Sequence edits in a minibinder against a DUF3108 domain-containing protein

The target was a DUF3108 domain-containing protein from Tepidimonas.

Target sequence: MEYEVLGEAKGLSYRADAVLDWRPDDERYRLELALRAFLVGSRVQVSSGVLTPMGLQPSRFEDRARRERWLAFDWPAPPEPGRAHADGGTAIEGLPAGTQDRLGVFVQLGGWVDAMAPGQRWRIPVASLGRLELWTVEVVGREPITVPAGSFDAVRLRRVPEGEQGLSVEAWYTPAIAGLPVRIVLQQPHGERVDQRLRHWRPAGTPP

Starting binder sequence: MEFLMKPEDGYYVGIAPNGRVVEKDKKDRYILMFYKVSKEYYGAIIDRKKGDLYFFKVKSEEEAIEFFKEFVKERE

Structure prediction before any mutation:
């Protein structure tokens, strides 16, 4: 899936191109988001792991920009909780089943958004580089949305940040594009806003 | 009824991202999703009132629908 990206920080705007590549393969998955911005450089995020009947189980998350950052997961047999460690040695213990990395969370949510109802709040644990966050995701409702790829009737999800300092996240999903978002907006409280709008996609199961 | 995961098991989980809605009850409270992972078939029942998820393994979509109808009937 290809996106047009609009970034905005401190009164400066930039444009970028992003490609989201979802590759399920038997019991495993790889999810890659590659962003390229003129004069800013490139950034590649990768989530990989196991497809389970109850969603994605990440094994590794990578974030490659000027620096290479990563998070590795270990999932013992239930009911023992998971754990993760980052490239700097920071460890996170006590990961509940269903914990996602910051990229895989968008595919995880997309898997059942069609069964959600407006006004619901769903909690999903998200392991970032260095800590466990609990995302409270509100189902805003269904609304029309226009992106470069066209106009869609979409379900809008919104992450309600804990306190005033959290990352705000919005994502739009449509039945026409199964499991992957047509738009993602990320907003730092007093910082950068990144708006990723679908430009082009291939239908699921279409050979290259 | 045999579940792989129930709300009382205490974990928040999702479903595999290749699922589709195949049934719902008369009150639009319970939704059945059907999906495949590793050549195996599964059902998930979403309780839209409580925000709960139930997971179970099945051999076909028809079996998932039968399981769902029994699930709904037991809660009427």
């Amino acid at each position: 899936m290809e996106y047009e990206v609009l970034g905005e920080a401190k009164g400066l705007s930039y444009r970028a191109d992003a490609v989201l590549d979802w590759r399920p393969d038997d019991e495993r998955y790889r999810l890659e988001l590659a962003l390229r911005a003129f004069l800013v450089g490139s950034r590649v995020q990768v989530s990989s792991g196991v497809l389970t009947p109850m969603g994605l189980q990440p094994s590794r998350f990578e974030d490659r920009a000027r620096r290479e950052r990563w998070l590795a997961f270990d999932w013992p047999a239930p009911p023992e909780p998971g754990r993760a460690h980052a490239d700097g040695g920071t460890a996170i213990e006590g990961l509940p089943a269903g914990t996602q990395d910051r990229l895989g969370v968008f595919v995880q949510l997309g898997g059942w958004v069609d069964a959600m109802a407006p006004g619901q709040r769903w909690r999903i644990p998200v392991a970032s580089l260095g800590r466990l966050e609990l995302w409270t995701v509100e189902v805003v409702g269904r609304e029309p949305i226009t992106v470069p790829a066209g106009s869609f009737d979409a379900v809008r999800l919104r992450r309600v940040p804990e306190g005033e300092q959290g990352l705000s996240v919005e994502a739009w999903y449509t039945p026409a594009i199964a499991g992957l978002p047509v738009r993602i907006v990320l907003q730092q409280p007093h910082g950068e806003r990144v708006d990723q709008r679908l430009r082009h996609w291939r239908p699921a199961g279409t050979p290259p | 009824m045999e579940f792989l995961m129930k709300p009382e098991d205490g974990y928040y989980v999702g479903i595999a991202p290749n699922g589709r809605v195949v049934e719902k009850d008369k009150k639009d409270r319970y939704i059945l999703m059907f999906y495949k992972v590793s050549k195996e078939y599964y059902g998930a029942i979403i309780d839209r009132k409580k925000g709960d998820l139930y997971f179970f393994k099945v051999k076909s979509e028809e079996e998932a629908i039968e399981f769902f109808k029994e699930f709904v009937k037991e809660r009427e």

All structures and binding effects described here were computed, and none was measured.

The first candidate, carrying Gly51→Gln in the binder's fifth strand, was classified as affinity-enhancing in the prediction. The glycine had only grazed target Trp122. Glutamine lay against target Gln120, Arg121 and Trp122 and hydrogen-bonded to the Arg121 backbone, suggesting that its length and amide tip suited this target strand. The candidate became the template, the best design so far and the basis for further edits and comparisons.

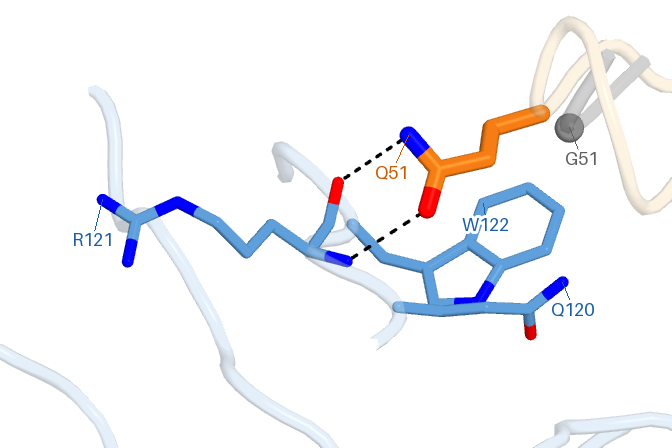
Binder edit Gly51→Gln beside target Gln120, Arg121 and Trp122, with the old residue in gray, the new one in orange and target residues in blue. Throughout, dashed lines are the polar contacts of just the one model drawn; some don't hold up in repeat predictions, and the text doesn't count them.

When Leu53→Val was introduced into the same binder strand, the predicted verdict for binding was impairment. Leucine had rested on target Trp122, whereas valine made no persistent contact with the target. Both are hydrophobic, so the likely shortcoming was the shorter reach of valine. The template kept Leu53.

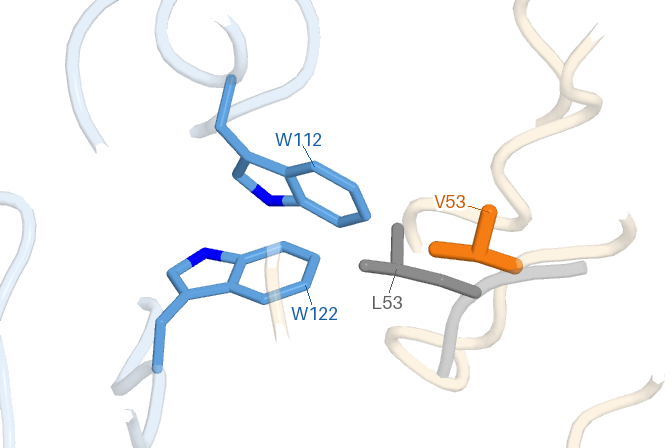
Binder edit Leu53→Val with target Trp112 and Trp122.

Introduced together into the binder's loops, Pro17→Val and Ser38→Asn gave a predicted affinity that was severely compromised. Proline had sat against target Trp22 and Val107, and serine had brushed target Asp26 and Glu27. The candidate could not be placed reliably on the target, leaving no new contacts to interpret. Losing the rigidity of proline may have mattered, but neither edit was tested alone. Both were discarded.

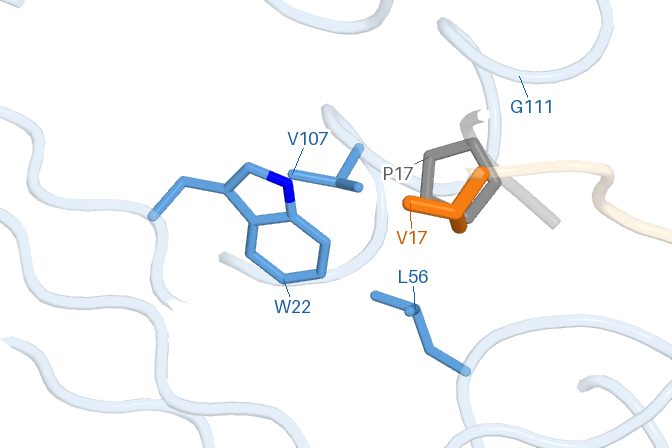
Binder edit Pro17→Val with target Trp22, Leu56, Val107 and Gly111.

When the binder underwent Ile46→Tyr in its fourth strand, the complex was predicted to form less readily. Isoleucine had contacted target Ala115 and Trp122; tyrosine kept Trp122 but exchanged Ala115 for Trp112. Binder Gln51 also lost its contact with target Trp122, and binder Arg48 its backbone hydrogen bond to target Gln120, so the larger ring may have crowded its neighbours. Ile46 was retained.

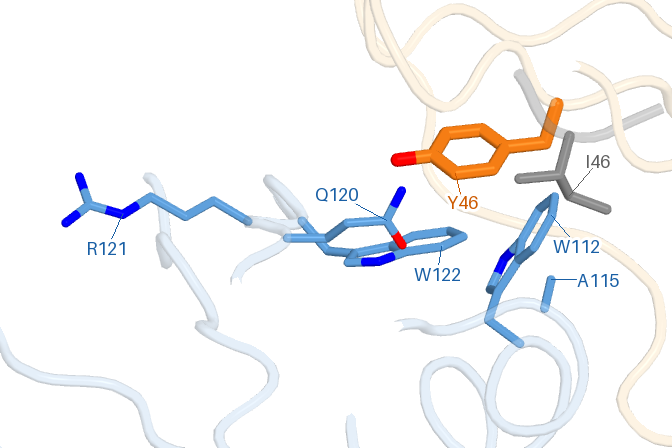
Binder edit Ile46→Tyr with target Trp112, Ala115, Gln120, Arg121 and Trp122.

With Phe55→Tyr in its fifth strand, the binder was predicted to hold the target more tightly. Phenylalanine had leaned on target Met54, and tyrosine covered target Pro53 as well. Binder Val13 gained a backbone hydrogen bond to target Gln108, and binder Ile15 reached target Gly111. The hydroxyl apparently extended the ring's fit against the target loop while preserving its contact with methionine. This candidate became the template.

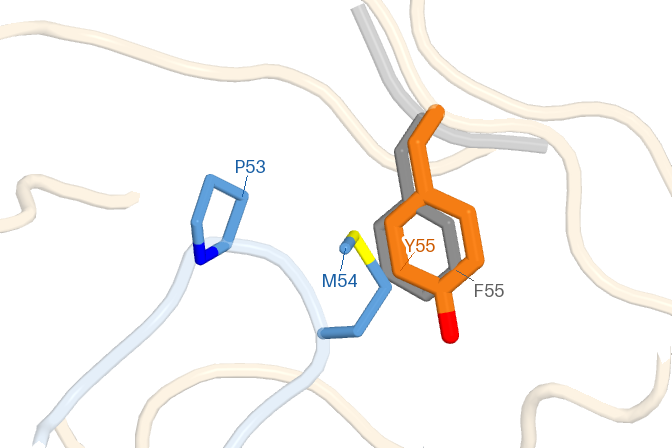
Binder edit Phe55→Tyr with target Pro53 and Met54.

The candidate combining Gly14→Ala in a binder loop with Gln51→Gly in the fifth strand was classified as strongly affinity-reducing in the prediction. No dependable model of the complex emerged. The reversion removed the side chain that had engaged target Gln120, Arg121 and Trp122. Binder Gly14 had lain close to target Met54, Gln108 and Trp112, where an added methyl group might not fit, although its share of the loss was unresolved. The template was unchanged.

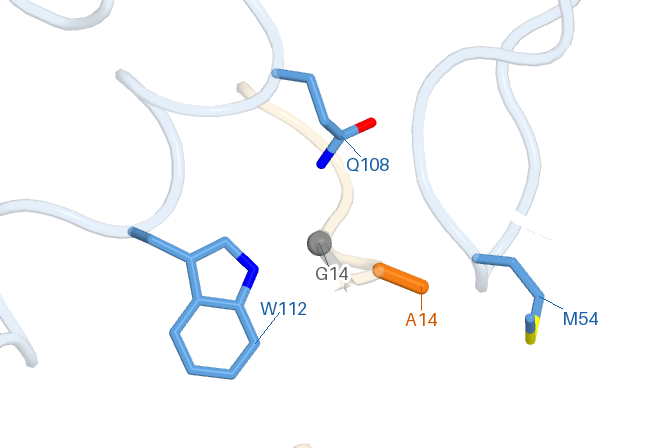
Binder edit Gly14→Ala with target Met54, Gln108 and Trp112.

When Tyr11→Asp and Val13→Ile were introduced into that binder loop, the predicted verdict was improved binding. Isoleucine preserved valine's contacts with target Trp112 and Ile124 and the backbone hydrogen bond to target Gln108, and it also reached target Trp122. Aspartate merely skimmed target Ala97, giving up tyrosine's contacts with target Pro96, Arg123, Ile124, Pro125 and Leu134 and its hydrogen bond to the Arg123 backbone. Fuller hydrophobic packing by isoleucine may have compensated, but the contacts did not clearly explain the gain. Both edits entered the template.

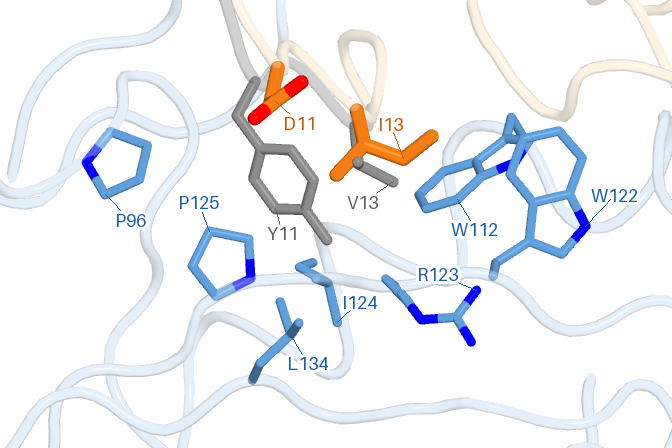
Binder edits Val13→Ile and Tyr11→Asp with target Pro96, Trp112, Trp122 to Pro125, and Leu134.

Introduced into the binder's third strand, Met33→Asn gave a computed affinity that was greatly compromised. Methionine had spanned target Trp112 and Ala115, whereas asparagine reached only Trp112. That tryptophan also lost contact with binder Ile13, though it gained binder Ile15. A short polar amide was probably a poor substitute for a flexible nonpolar chain on this hydrophobic helix face. The template kept Met33.

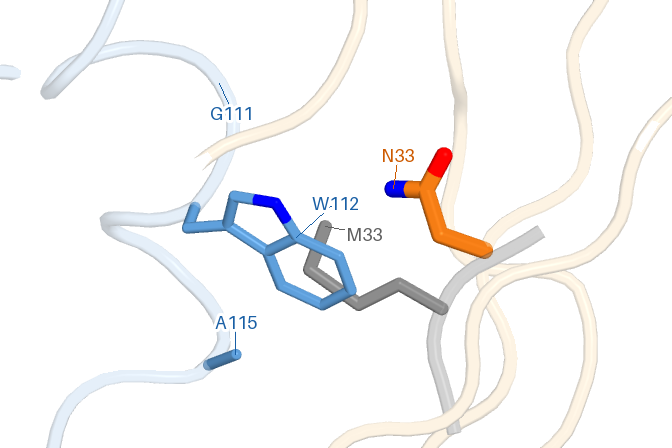
Binder edit Met33→Asn with target Gly111, Trp112 and Ala115.

When the binder underwent the loop edits Asp9→Ser, Tyr12→Ala and Ile13→Tyr, the complex was expected to form more readily. Binder Tyr13 took over the contacts of the former Tyr12 with target Met54 and Ala97, added target Gly98 and hydrogen-bonded to the Ala97 backbone, while its own backbone bonded to target Trp112. Binder Ala12 settled on target Trp122, which Ile13 had previously touched.

The backbones of binder Ser9, Gly10 and Ala12 now hydrogen-bonded to target Arg123, whereas Asp9 had had no stable partner. Binder Asp11 formed a salt bridge with the same arginine, and binder Gly14 paired with the backbone of target Met54. The loop seemed to have shifted as a whole into a better register, and no single edit could be credited. All three were carried into the template.

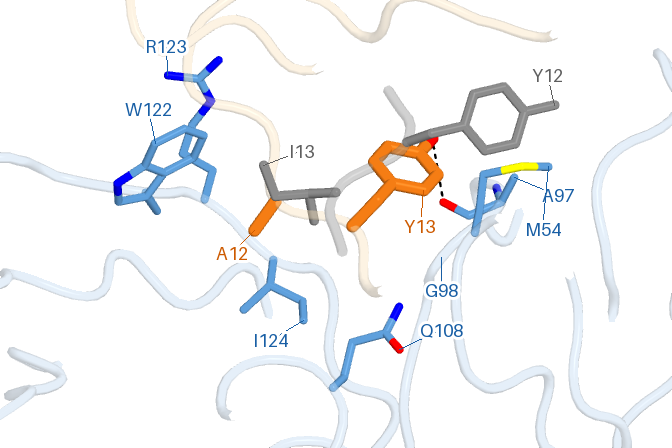
Binder edits Ile13→Tyr and Tyr12→Ala with target Met54, Ala97, Gly98, Gln108 and Trp122 to Ile124.

With Tyr13→Gln in the loop and Ile46→Val in the fourth strand, the binder was predicted to hold the target far more loosely. Glutamine preserved tyrosine's hydrogen bonds but not its packing against target Met54, Ala97 and Gly98. Valine kept target Ala115 and Trp122 but fell short of Trp112, which isoleucine reached in this template. Each edit removed nonpolar surface, and either could have driven the loss. Neither was kept.

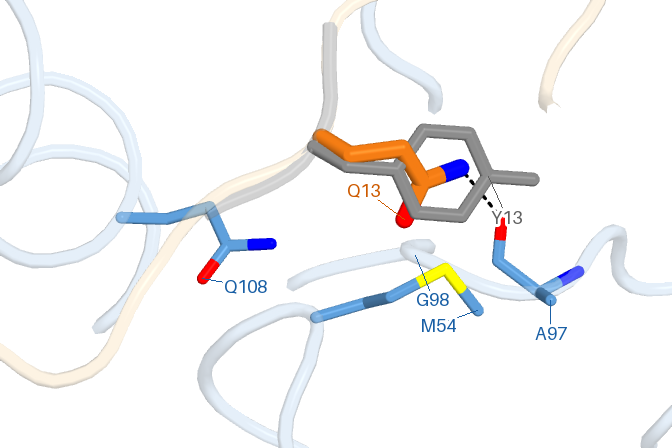
Binder edit Tyr13→Gln with target Met54, Ala97, Gly98 and Gln108.

The candidate pairing Glu8→Lys in the binder loop with Gln51→Gly in the fifth strand was computed to be strongly affinity-reducing. Neither residue at position 8 engaged the target consistently. Glycine lost glutamine's contacts with target Gln120 and Trp122 and its bond to the Arg121 backbone, and binder Ser9, Gly10 and Asp11 released target Arg123. Removal of glutamine was a plausible cause, given the first candidate, although a new positive charge near that arginine could have contributed. Both edits were dropped.

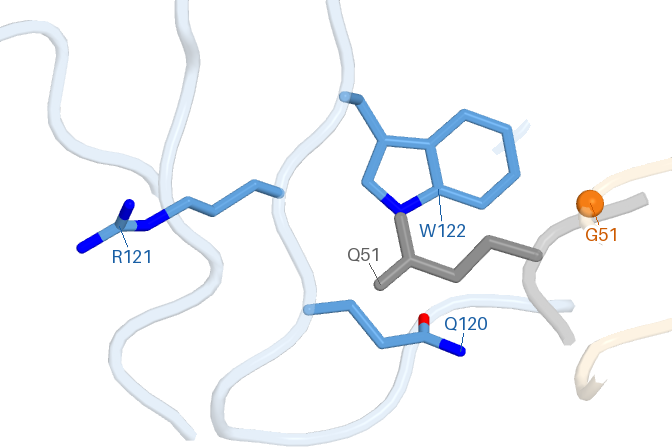
Binder edit Gln51→Gly with target Gln120, Arg121 and Trp122.

When Tyr55→Phe was introduced into the binder's fifth strand, the predicted verdict for binding was severe impairment. In this template, tyrosine lay against target Pro53 and Met54 and also hydrogen-bonded to target Trp112. Phenylalanine retained only Met54, and the backbone bond of binder Gly14 moved from target Met54 to target Gly55. Since only the hydroxyl was removed, that group appeared to help position both the ring and the nearby binder loop. Tyr55 stayed in the template.

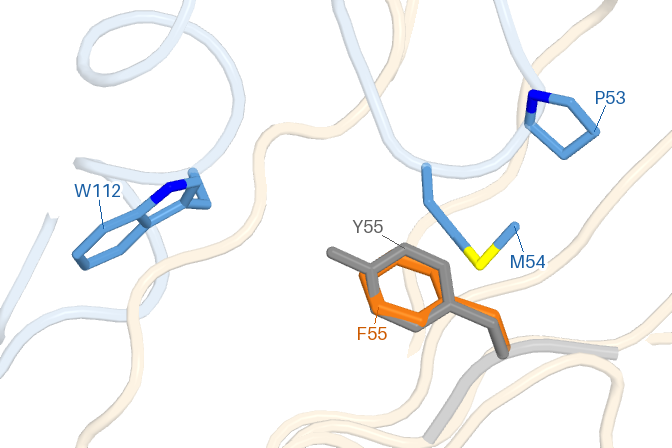
Binder edit Tyr55→Phe with target Pro53, Met54 and Trp112.

Introduced into the binder loop, Glu8→Lys, Asp11→Ser and Ile15→Val gave a modelled affinity that was heavily compromised. Lysine again found no lasting partner, serine lost the salt bridge with target Arg123, and valine made only glancing contacts where isoleucine had fitted against target Gly111 and Trp112. Binder Ala44 and Ile46 also came away from target Trp112, and Ile46 from target Trp122. Lost charge pairing and looser packing probably both played a part. None of the edits was adopted.

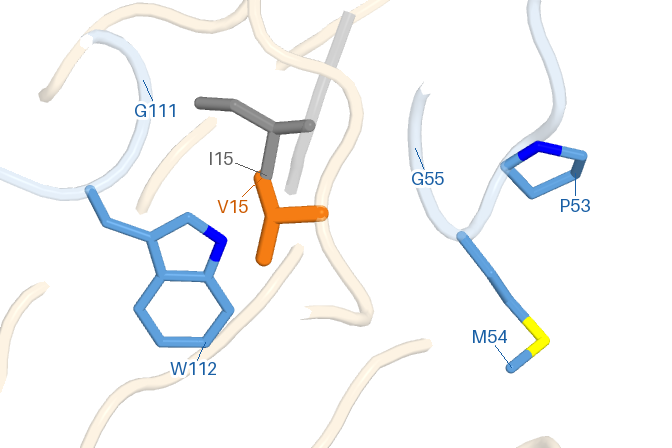
Binder edit Ile15→Val with target Pro53, Met54, Gly55, Gly111 and Trp112.

When the binder underwent Ala12→Val in the loop, Ile31→Val in the third strand and Leu53→Asn in the fifth, the complex was predicted to form much less readily. Binder Val31 still met target Ala115, but Asn53 scarcely reached target Trp112 and Trp122, on which leucine had rested. Binder Val12 touched target Arg123 without alanine's backbone bond, and binder residues 9 to 11 lost their links to that arginine. A branched residue in the close-fitting loop and a polar one beside the tryptophans were both possible causes. The template was retained.

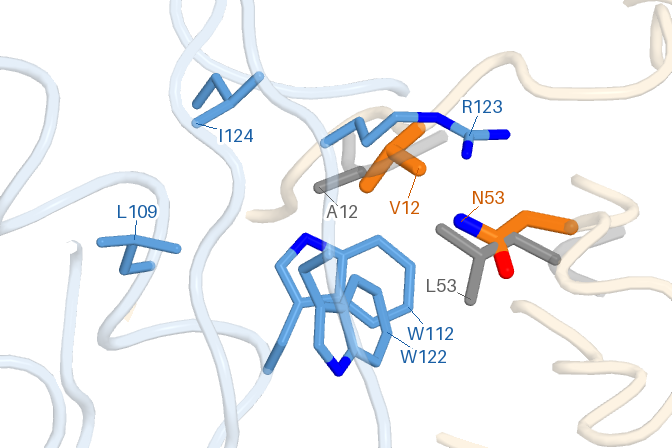
Binder edits Ala12→Val and Leu53→Asn with target Leu109, Trp112 and Trp122 to Ile124.

With Gln51→Leu in its fifth strand, the binder was expected to hold the target far more loosely. Leucine still lay against target Gln120 and Trp122 but could not hydrogen-bond to the Arg121 backbone, and binder Ser9 and Gly10 lost their bonds to target Arg123. This isolated edit suggested that the position needed glutamine's amide and that similar bulk was insufficient. The template kept Gln51.

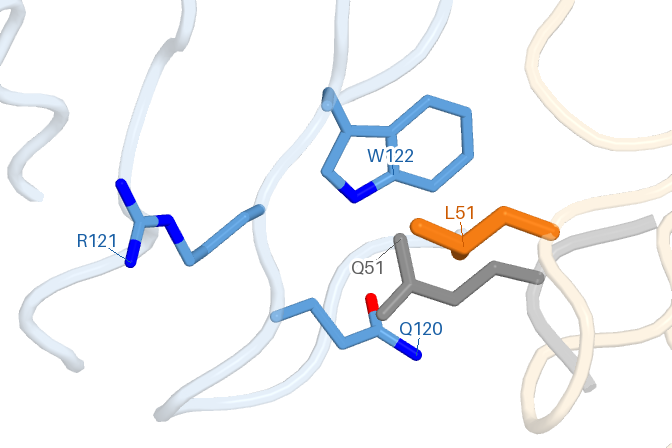
Binder edit Gln51→Leu with target Gln120, Arg121 and Trp122.

The best design overall was the ninth candidate, which carried Asp9→Ser, Tyr11→Asp, Tyr12→Ala, Val13→Tyr (by way of isoleucine), Gly51→Gln and Phe55→Tyr. It was predicted to bind far better than the starting design, and its interface was modelled with confidence.

Final binder sequence: MEFLMKPESGDAYGIAPNGRVVEKDKKDRYILMFYKVSKEYYGAIIDRKKQDLYYFKVKSEEEAIEFFKEFVKERE

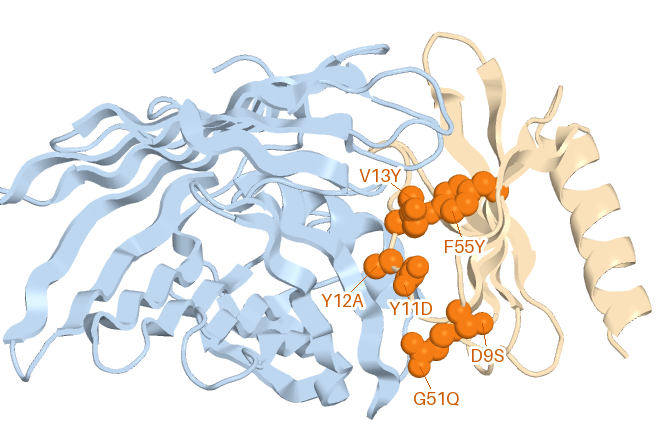
The whole final complex, with the target in pale blue, the binder in pale orange and side chains that differ from the start as orange spheres.

Taken together, the predictions favored a binder that covered target Trp112, Ala115 and Trp122 with medium-sized nonpolar side chains, supplied here by Met33, Ile46 and Leu53. Beside this patch they favored residues that could both pack and hydrogen-bond: binder Gln51 along the target strand at Arg121, and binder Tyr55 between target Pro53, Met54 and Trp112. Single edits supported each of these choices. The favored binder loop, inferred only from combined edits, placed an acidic residue at 11 against target Arg123, small residues at 12 and 14 for backbone pairing, tyrosine at 13 against target Met54 and Ala97, isoleucine at 15 on the target helix, and proline at 17 on target Trp22.

The predictions disfavored a short polar residue at binder position 33, a shorter side chain at 53, a bulky aromatic ring at 46, and loss of the amide at 51 or the hydroxyl at 55. Less certainly, they also argued against edits that thinned the binder loop's packing or separated it from target Arg123.